# Designing a minibinder against an S-protein homolog

The target was an S-protein homolog from the plant order Lamiales, possibly a single domain of the full protein.

Target sequence: MKTLTQNLLLTIALLLTMLITSDANGTLQLADKETVVVKNDIPGENITIHCYSSEDDLGMHTLSYAASFTWNFHMNIGWSTKFYCDLITKHGSGNYGVFDKRLEEQCDDYCLWLI

Starting binder, 88 residues: HHKKFRLASKQERRDARFVQFLLKMLQVFMPIVKEAIKEEKDPKDRAMLERVLKLMQDAYEEQKNNSNKEEVKRAFQELVNEMVEVAN

This is the structural model for those sequences.
Amino acid sequence: MKTLTQNLLLTIALLLTMLITSDANGTLQLADKETVVVKNDIPGENITIHCYSSEDDLGMHTLSYAASFTWNFHMNIGWSTKFYCDLITKHGSGNYGVFDKRLEEQCDDYCLWLI
Amino acid sequence: HHKKFRLASKQERRDARFVQFLLKMLQVFMPIVKEAIKEEKDPKDRAMLERVLKLMQDAYEEQKNNSNKEEVKRAFQELVNEMVEVAN
């Protein structure tokens, strides 16, 4: 007979196995939330980003390789919410629109940006 | 030949969501094991729990920035195999 500890660990292992083999690819969705992710995909290089909208300043973030910066928000009535990011790399800098209504239509509620 | 901001493909977004879901579920399980460690008085069972928590933490740290669905699934399967080995 297995101990309570053995049963707990085997139960967690079973649940993880079910999750790994399932095609439940994030169908559990929080209602009407938009997500933007900016990920540094440049090996061996740090990047600095500064993301903001007309109403929010999300601050400066330095991302090592494979690191990401993520934020969530609800779309304004009239869908006017827009975000921009200043990007600073050793190769230069720029400003990019990373979210607006047109982009949301392309990425649904999950806008993943790769650098 | 510019390396630029690009929006991930639909498949890349789907894979990233799946990986984030797996990582989130692992984060849900880790506190459960942590609480079990606090309550466990048997040294053998406590060591078992501590070993599993270490395996879970290591897997999380190794995969938290990995967006490759198949690599993460393989790593989680190895984690499961190790957990079963420890528990038996």

The site had two main parts. A hydrophobic target helix, from about Thr5 to Ile20, lay against the binder's three helices. A set of target strands, including Tyr110 to Ile115, met the binder's N-terminal loop and the start of its first helix.

Every structure and effect described here came from a computed model of the interface, not from measurement. Each mutant was built from and compared with the best design so far, called the reference. Mutations always refer to the binder, and because they came in threes, explanations for individual ones are inferences.

## 1. F18Y, E40D, F76W

In the binder, Phe18 grazed the end of the target helix, Glu40 hydrogen-bonded to target Thr5, and Phe76 rested on target Ile20. The predicted verdict was a large loss. The mutant could not be placed reliably, so no contacts explained the result.

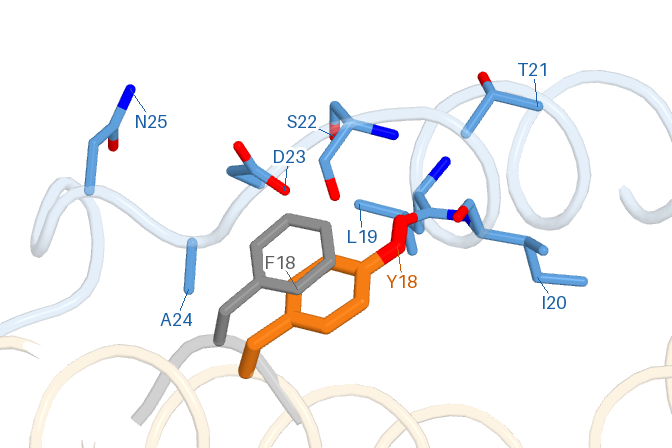
F18Y near target Leu19, Ile20 and Ser22, with the old side chain gray, the new one orange and target residues blue. Throughout, dashed lines are the polar contacts of just the one model drawn; the discussion ignores those that don't recur across predictions.

## 2. F5G, L49Q, S67R

The binder's loop residue Phe5 covered target Val38, Tyr96, Val98, Trp113 and Ile115. Its Leu49 met target Thr5 and Leu9, and its Ser67 brushed target Lys39. With these mutations, predicted binding went down. Glycine left the hydrophobic patch largely uncovered, the likeliest cost. Glutamine hydrogen-bonded to target Thr5 but gave up Leu9, and arginine stayed peripheral.

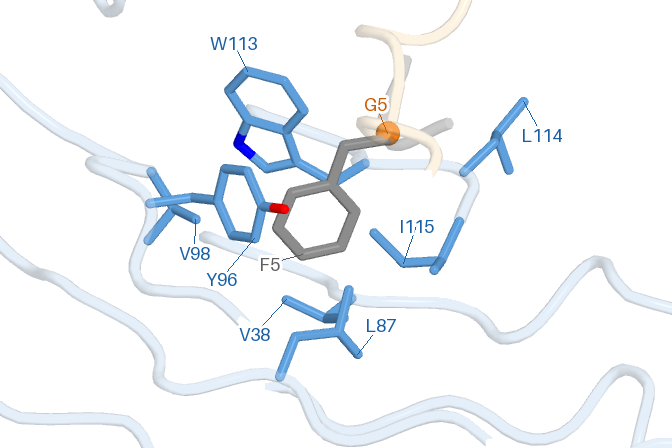
F5G beside target Val38, Tyr96, Val98, Trp113 and Ile115.

## 3. R13Q, F76R, Q77H

Arg13, in the binder's first helix, hydrogen-bonded to the backbone of target Gln106 and Tyr110. In its third helix, Phe76 and, more faintly, Gln77 touched target Ile20. The model suggested much lower affinity and gave no dependable complex. Glutamine may have lacked arginine's reach, and a charge probably suited the target's isoleucine poorly.

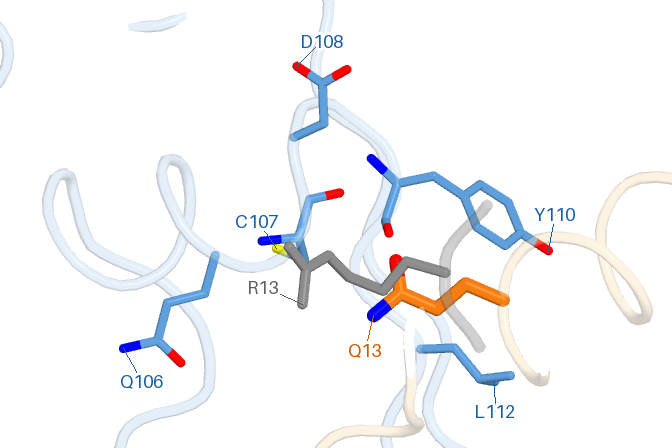
R13Q near target Gln106, Cys107 and Tyr110.

## 4. R14H, M25A, M83Y

Binder Arg14 skimmed target Asn25, Met25 lay on target Leu19, and Met83 lay on target Ile12 and Ala13. The computed call was worse. The new tyrosine kept methionine's partners and bonded to the backbone of target Leu9, but nearby binder residues lost target Leu10. Histidine remained marginal, and alanine scarcely reached target Leu19. Lost packing may have outweighed the added bond.

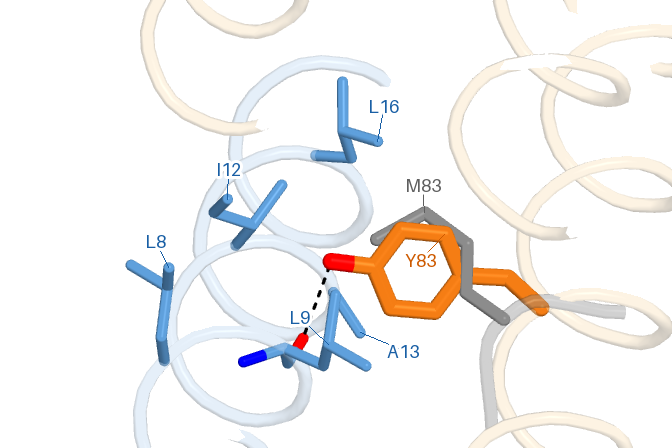
M83Y beside target Leu9, Ile12 and Ala13.

## 5. R13F, M25E, L79V

Binder Arg13 bonded to the target backbone, Met25 covered target Leu19, and Leu79 just reached target Leu16. Upon mutation, the complex was predicted to form far less readily. Phenylalanine, whose ring cannot donate those hydrogen bonds, kept only contact with target Tyr110, and binder Arg17 lost its salt bridge to target Asp109. Valine made no steady contact, while glutamate put a probably unfavorable charge against target Leu19.

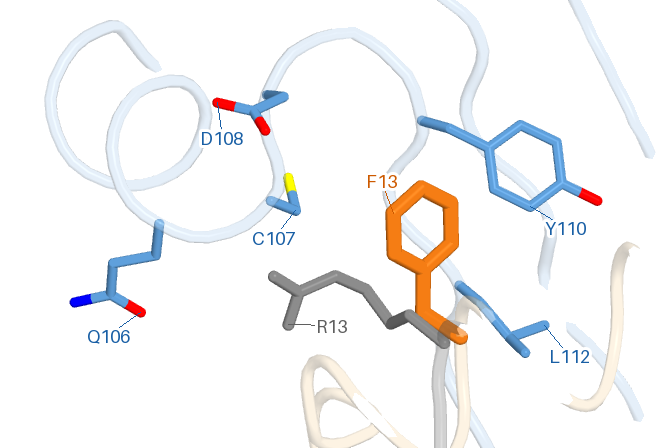
R13F near target Gln106, Tyr110 and Leu112.

## 6. F5N, R6K, R13Y

Binder Phe5 filled the patch around target Trp113, Arg6 paired backbones with target Leu114, and Arg13 held target Gln106 and Tyr110. The modelled result was a loss. The binder shifted: asparagine and lysine had no lasting contacts, and tyrosine only grazed target Asp32. A new salt bridge from binder Lys10 to target Glu104 apparently could not replace the loop's grip.

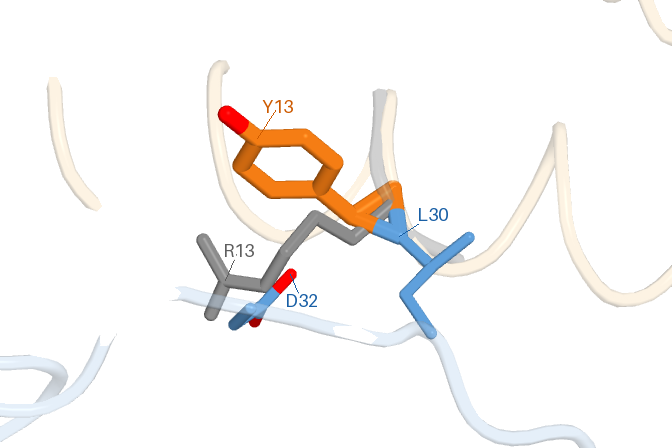
R13Y near target Leu30 and Asp32, with the old binder overlaid on the new pose.

## 7. L7F, D45P, F76N

Binder Leu7 nestled against target Cys107, Cys111 and Trp113, while binder Asp45 and Phe76 met target Thr5 and Ile20, respectively. Expected binding fell sharply, and no trustworthy arrangement emerged. A crowded ring, a proline in the second helix or lost hydrophobic surface could each have contributed.

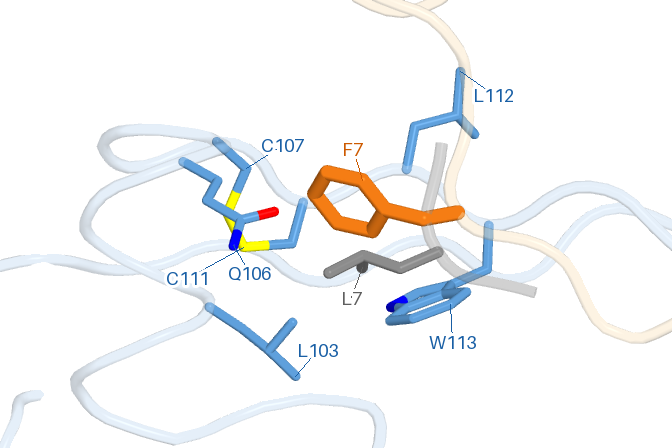
L7F beside target Cys107, Cys111 and Trp113.

## 8. R6Y, F29Y, L79I

Binder Arg6 paired with target Leu114, Phe29 lay across target Ile12, Leu15 and Leu16, and binder Leu79 brushed the last of these. The model put affinity lower than before. Both tyrosines preserved the old contacts, while isoleucine had no steady partner and binder Arg13 lost its bond to target Tyr110. The contacts explained little, though a hydroxyl among hydrophobic side chains may have been costly.

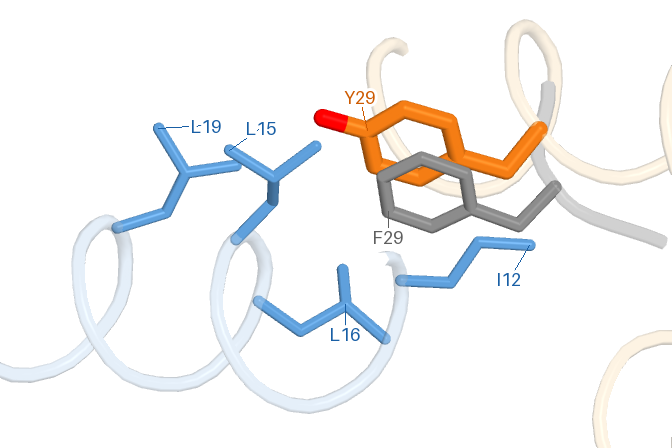
F29Y against target Ile12, Leu15 and Leu16.

## 9. L7K, R13T, R17E

Binder Leu7 sat against target Cys107, Cys111 and Trp113, Arg13 bonded to the target backbone, and Arg17 formed a salt bridge with target Asp109. The prediction came out worse. Lysine lost target Cys111, threonine lost the backbone bonds, and glutamate brought a negative charge close to target Asp109, probably turning attraction into repulsion.

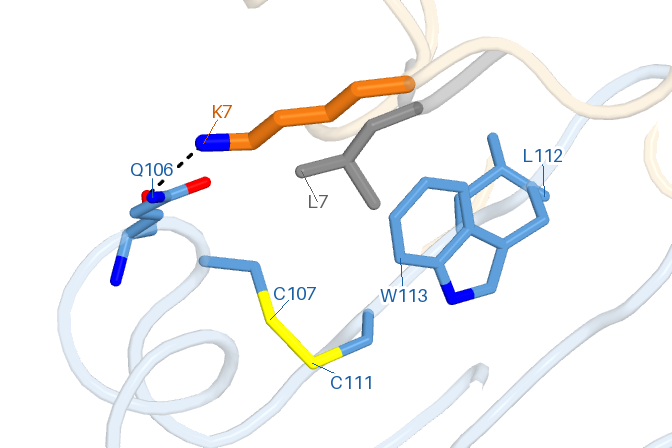
L7K near target Gln106, Cys107 and Trp113.

## 10. A16Y, V28K, V80A

In the binder's first helix, Ala16 hardly reached target Tyr110 and Leu112, and Val28 had no stable partner. Its third-helix Val80 touched target Leu16. After these mutations, the complex was predicted to form more readily, and this mutant became the reference.

The tyrosine spread over target Val37, Lys39, Tyr110 and Leu112 and hydrogen-bonded to Ser68, plausibly filling space that alanine had left empty. Binder Ala80 settled on target Ala13, perhaps letting the helices fit more snugly, while Lys28 stayed off the interface.

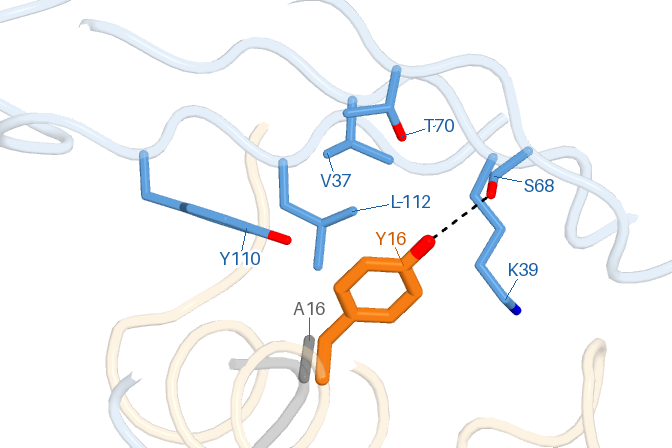
A16Y among target Val37, Lys39, Ser68, Tyr110 and Leu112.

## 11. R6Y, A8I, A80L

Binder Arg6 and Ala8 paired backbones with target Leu114 and Leu112, and binder Ala80 faced target Ala13. The computed verdict was a heavy loss. Both backbone bonds survived and leucine added target Leu16 and Thr17, but the binder lost contacts elsewhere with target Thr3, Leu8 and Leu19. Extra bulk may have disturbed how the helices sat together.

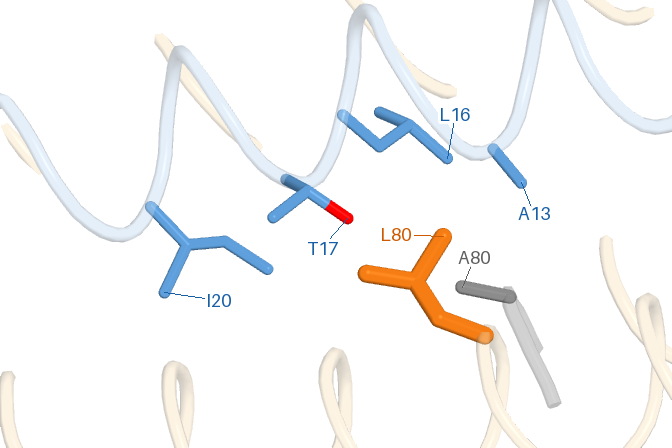
A80L beside target Ala13, Leu16 and Thr17.

## 12. A8L, L22E, A80Y

Binder Ala8 lay against target Leu112 and Leu114, Leu22 against target Leu19, and Ala80 against target Ala13. Predicted binding dropped steeply, and the binder's placement became uncertain. Enlarging the same two alanines again suggested limited room, although a charge beside the target's leucine was another possible cause.

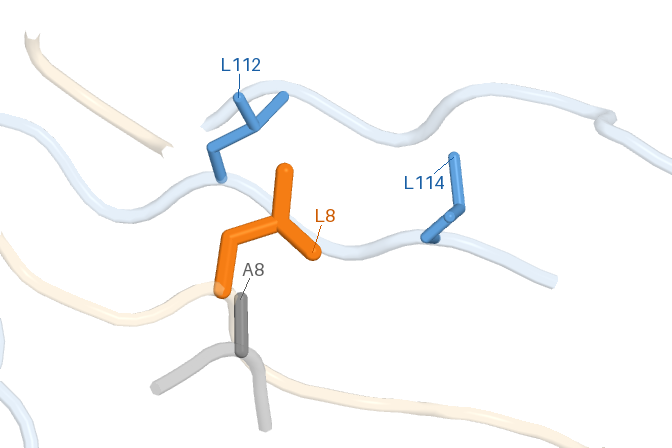
A8L next to target Leu112 and Leu114.

## 13. L7I, Y16K, F18I

Binder Leu7 touched target Cys107, Cys111 and Trp113, Tyr16 spanned the target strands, and Phe18 now rested on target Ile20. The model indicated reduced affinity. Lysine kept the bond to target Ser68 but lost Val37 and Lys39, hinting that the ring's breadth mattered. Binder Ile7 also lost both cysteines, and Ile18 moved to target Asn25.

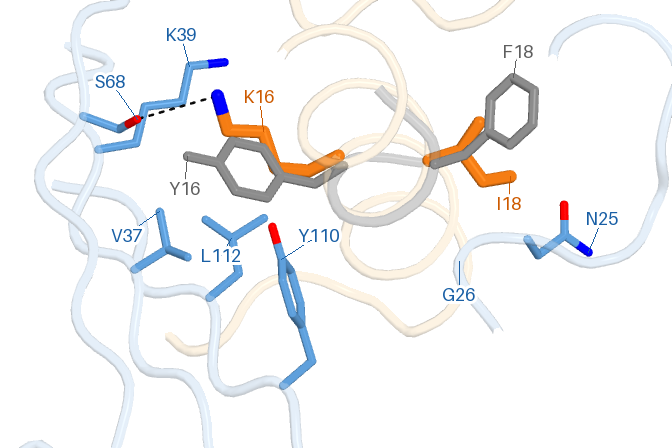
Y16K and F18I near target Asn25, Ser68, Tyr110 and Leu112.

## 14. R17F, F18Y, V33L

Binder Arg17 paired with target Asp109, Phe18 met target Ile20, and Val33 grazed target Ile12. The modelled call was far worse. Tyrosine hydrogen-bonded to the backbone of target Leu19, Ile20 and Ser22, and leucine made only glancing contacts. Phenylalanine kept target Tyr110 but could not form the salt bridge, a likely part of the cost.

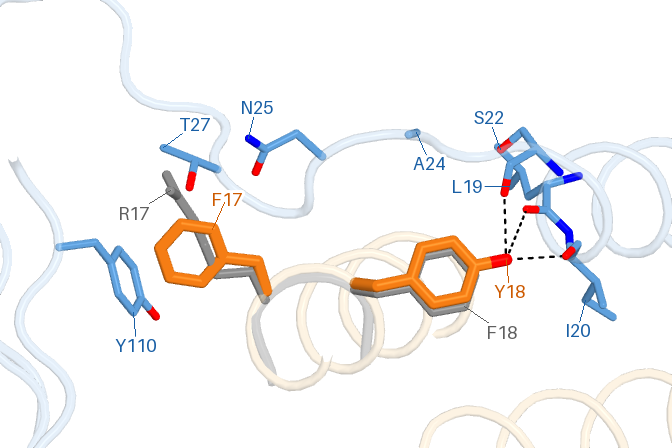
F18Y and R17F near target Leu19, Ile20, Ser22 and Tyr110.

## 15. K3Q, F21Y, I32M

Binder Lys3 brushed target Ile42, Phe21 lay on target Leu19, and Ile32 lay on target Leu8. The mutant complex was expected to form about as readily, and the reference was retained. Glutamine stayed peripheral, tyrosine kept target Leu19, and methionine touched target Leu8 more lightly. These changes seemed to leave the main interface intact.

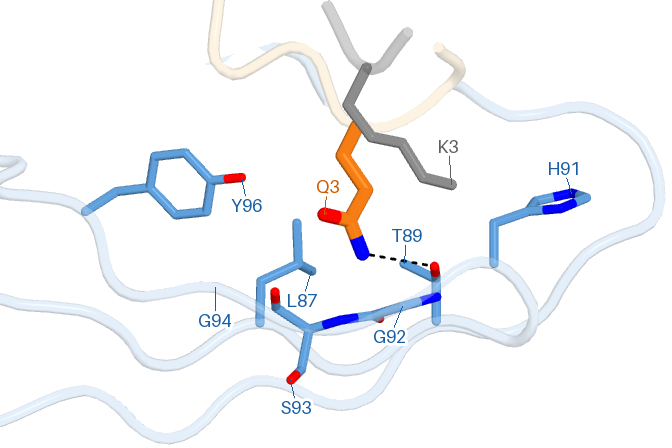
K3Q near target Leu87, Thr89, His91 and Tyr96.

## 16. K4H, F18K, N65D

Binder Lys4 skimmed target Leu114 and Ile115, Phe18 touched target Ile20, and Asn65 touched target Ala66. The predicted verdict was a gain, making this mutant the reference.

Histidine remained marginal and aspartate kept target Ala66. Binder Lys18 hydrogen-bonded to the backbone of target Leu19, Ser22 and Ala24, while binder Phe21 gained target Ala24 and Asn25. An amino group plausibly suited the free carbonyls at the end of the target helix. Tyrosine had made similar bonds in mutant 14, however, so such bonds alone did not ensure a gain.

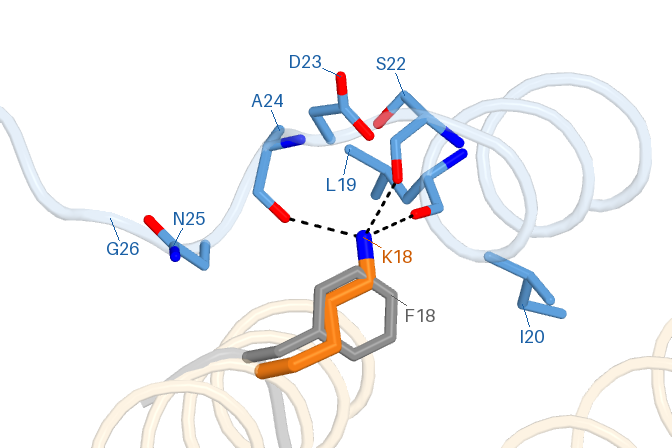
F18K beside target Leu19, Ser22, Ala24 and Asn25.

## 17. F5A, R17N, L49F

Binder Phe5 covered the patch around target Trp113, Arg17 paired with target Asp109, and Leu49 met target Thr5 and Leu9. With these replaced, computed binding went far down, and no reliable complex was found. Removing a hydrophobic anchor and a salt bridge together was a plausible cause.

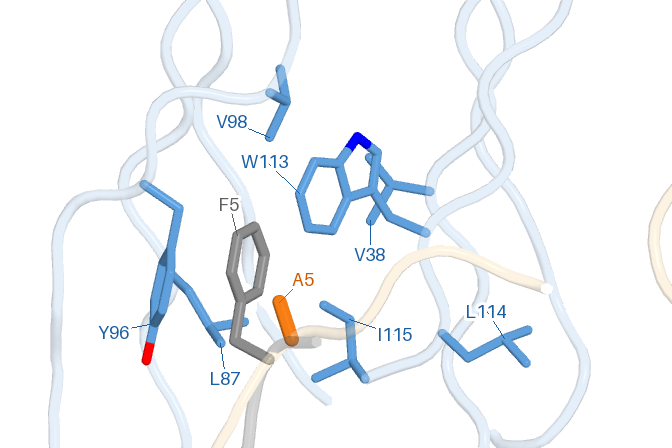
F5A beside target Tyr96, Val98, Trp113 and Ile115.

## 18. R17L, F21W, I32V

Binder Arg17 contacted target Thr27, Asp109 and Tyr110. Its Phe21 touched target Leu19 and Ala24 to Gly26, and its Ile32 touched target Leu8. The model suggested weaker affinity. Leucine kept only target Tyr110 and tryptophan only target Leu19, while valine preserved its contact. Losing the salt bridge and the hold on the target loop probably contributed.

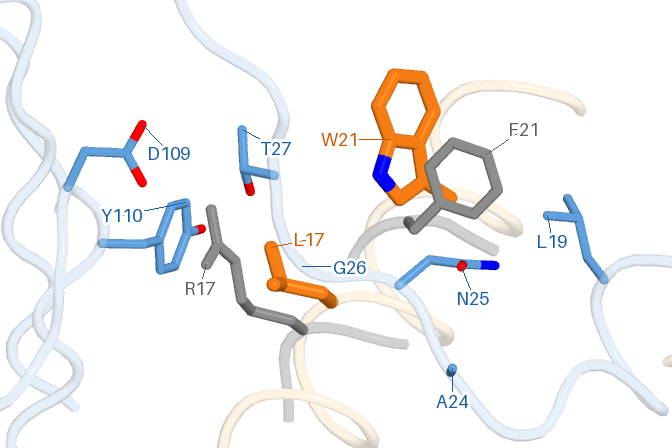
R17L and F21W near target Leu19, Asn25, Asp109 and Tyr110.

## What the target wanted

The best design was mutant 16, carrying K4H, A16Y, F18K, V28K, N65D and V80A. It was predicted to bind far better than the starting design, with a confidently modelled interface.

Final sequence: HHKHFRLASKQERRDYRKVQFLLKMLQKFMPIVKEAIKEEKDPKDRAMLERVLKLMQDAYEEQKDNSNKEEVKRAFQELANEMVEVAN

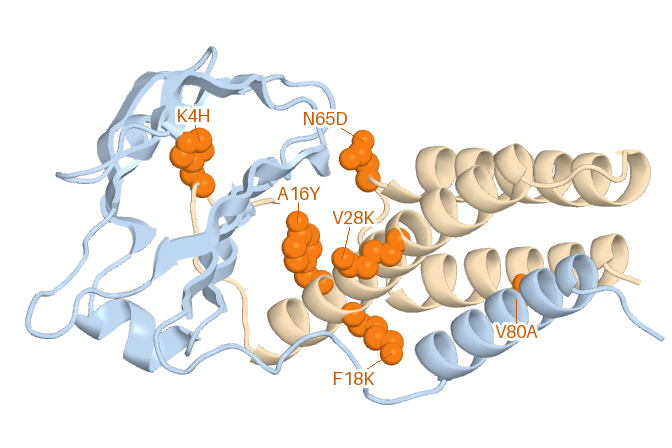
The final complex, with the target pale blue, the binder pale orange and side chains that differ from the start as orange spheres.

Along the target strands, the predictions favored hydrophobic side chains at binder positions 5 and 7, around target Trp113, with backbone pairing through positions 6 and 8. In the binder's first helix, they favored Arg13 for reaching the target backbone, a broad Tyr16 across the strands, Arg17 opposite target Asp109, and Lys18 at the end of the target helix. Along that helix, they favored a nonpolar binder face including Leu22, Met25, Phe29, Leu49, Phe76 and Met83, with a small Ala80.

The predictions disfavored mutants that removed the ring of binder Phe5, replaced Arg13 or Arg17, enlarged Ala8 and Ala80 together, or put polar or charged groups into the nonpolar face. Since no mutation was tested alone, each preference remained an inference from combinations.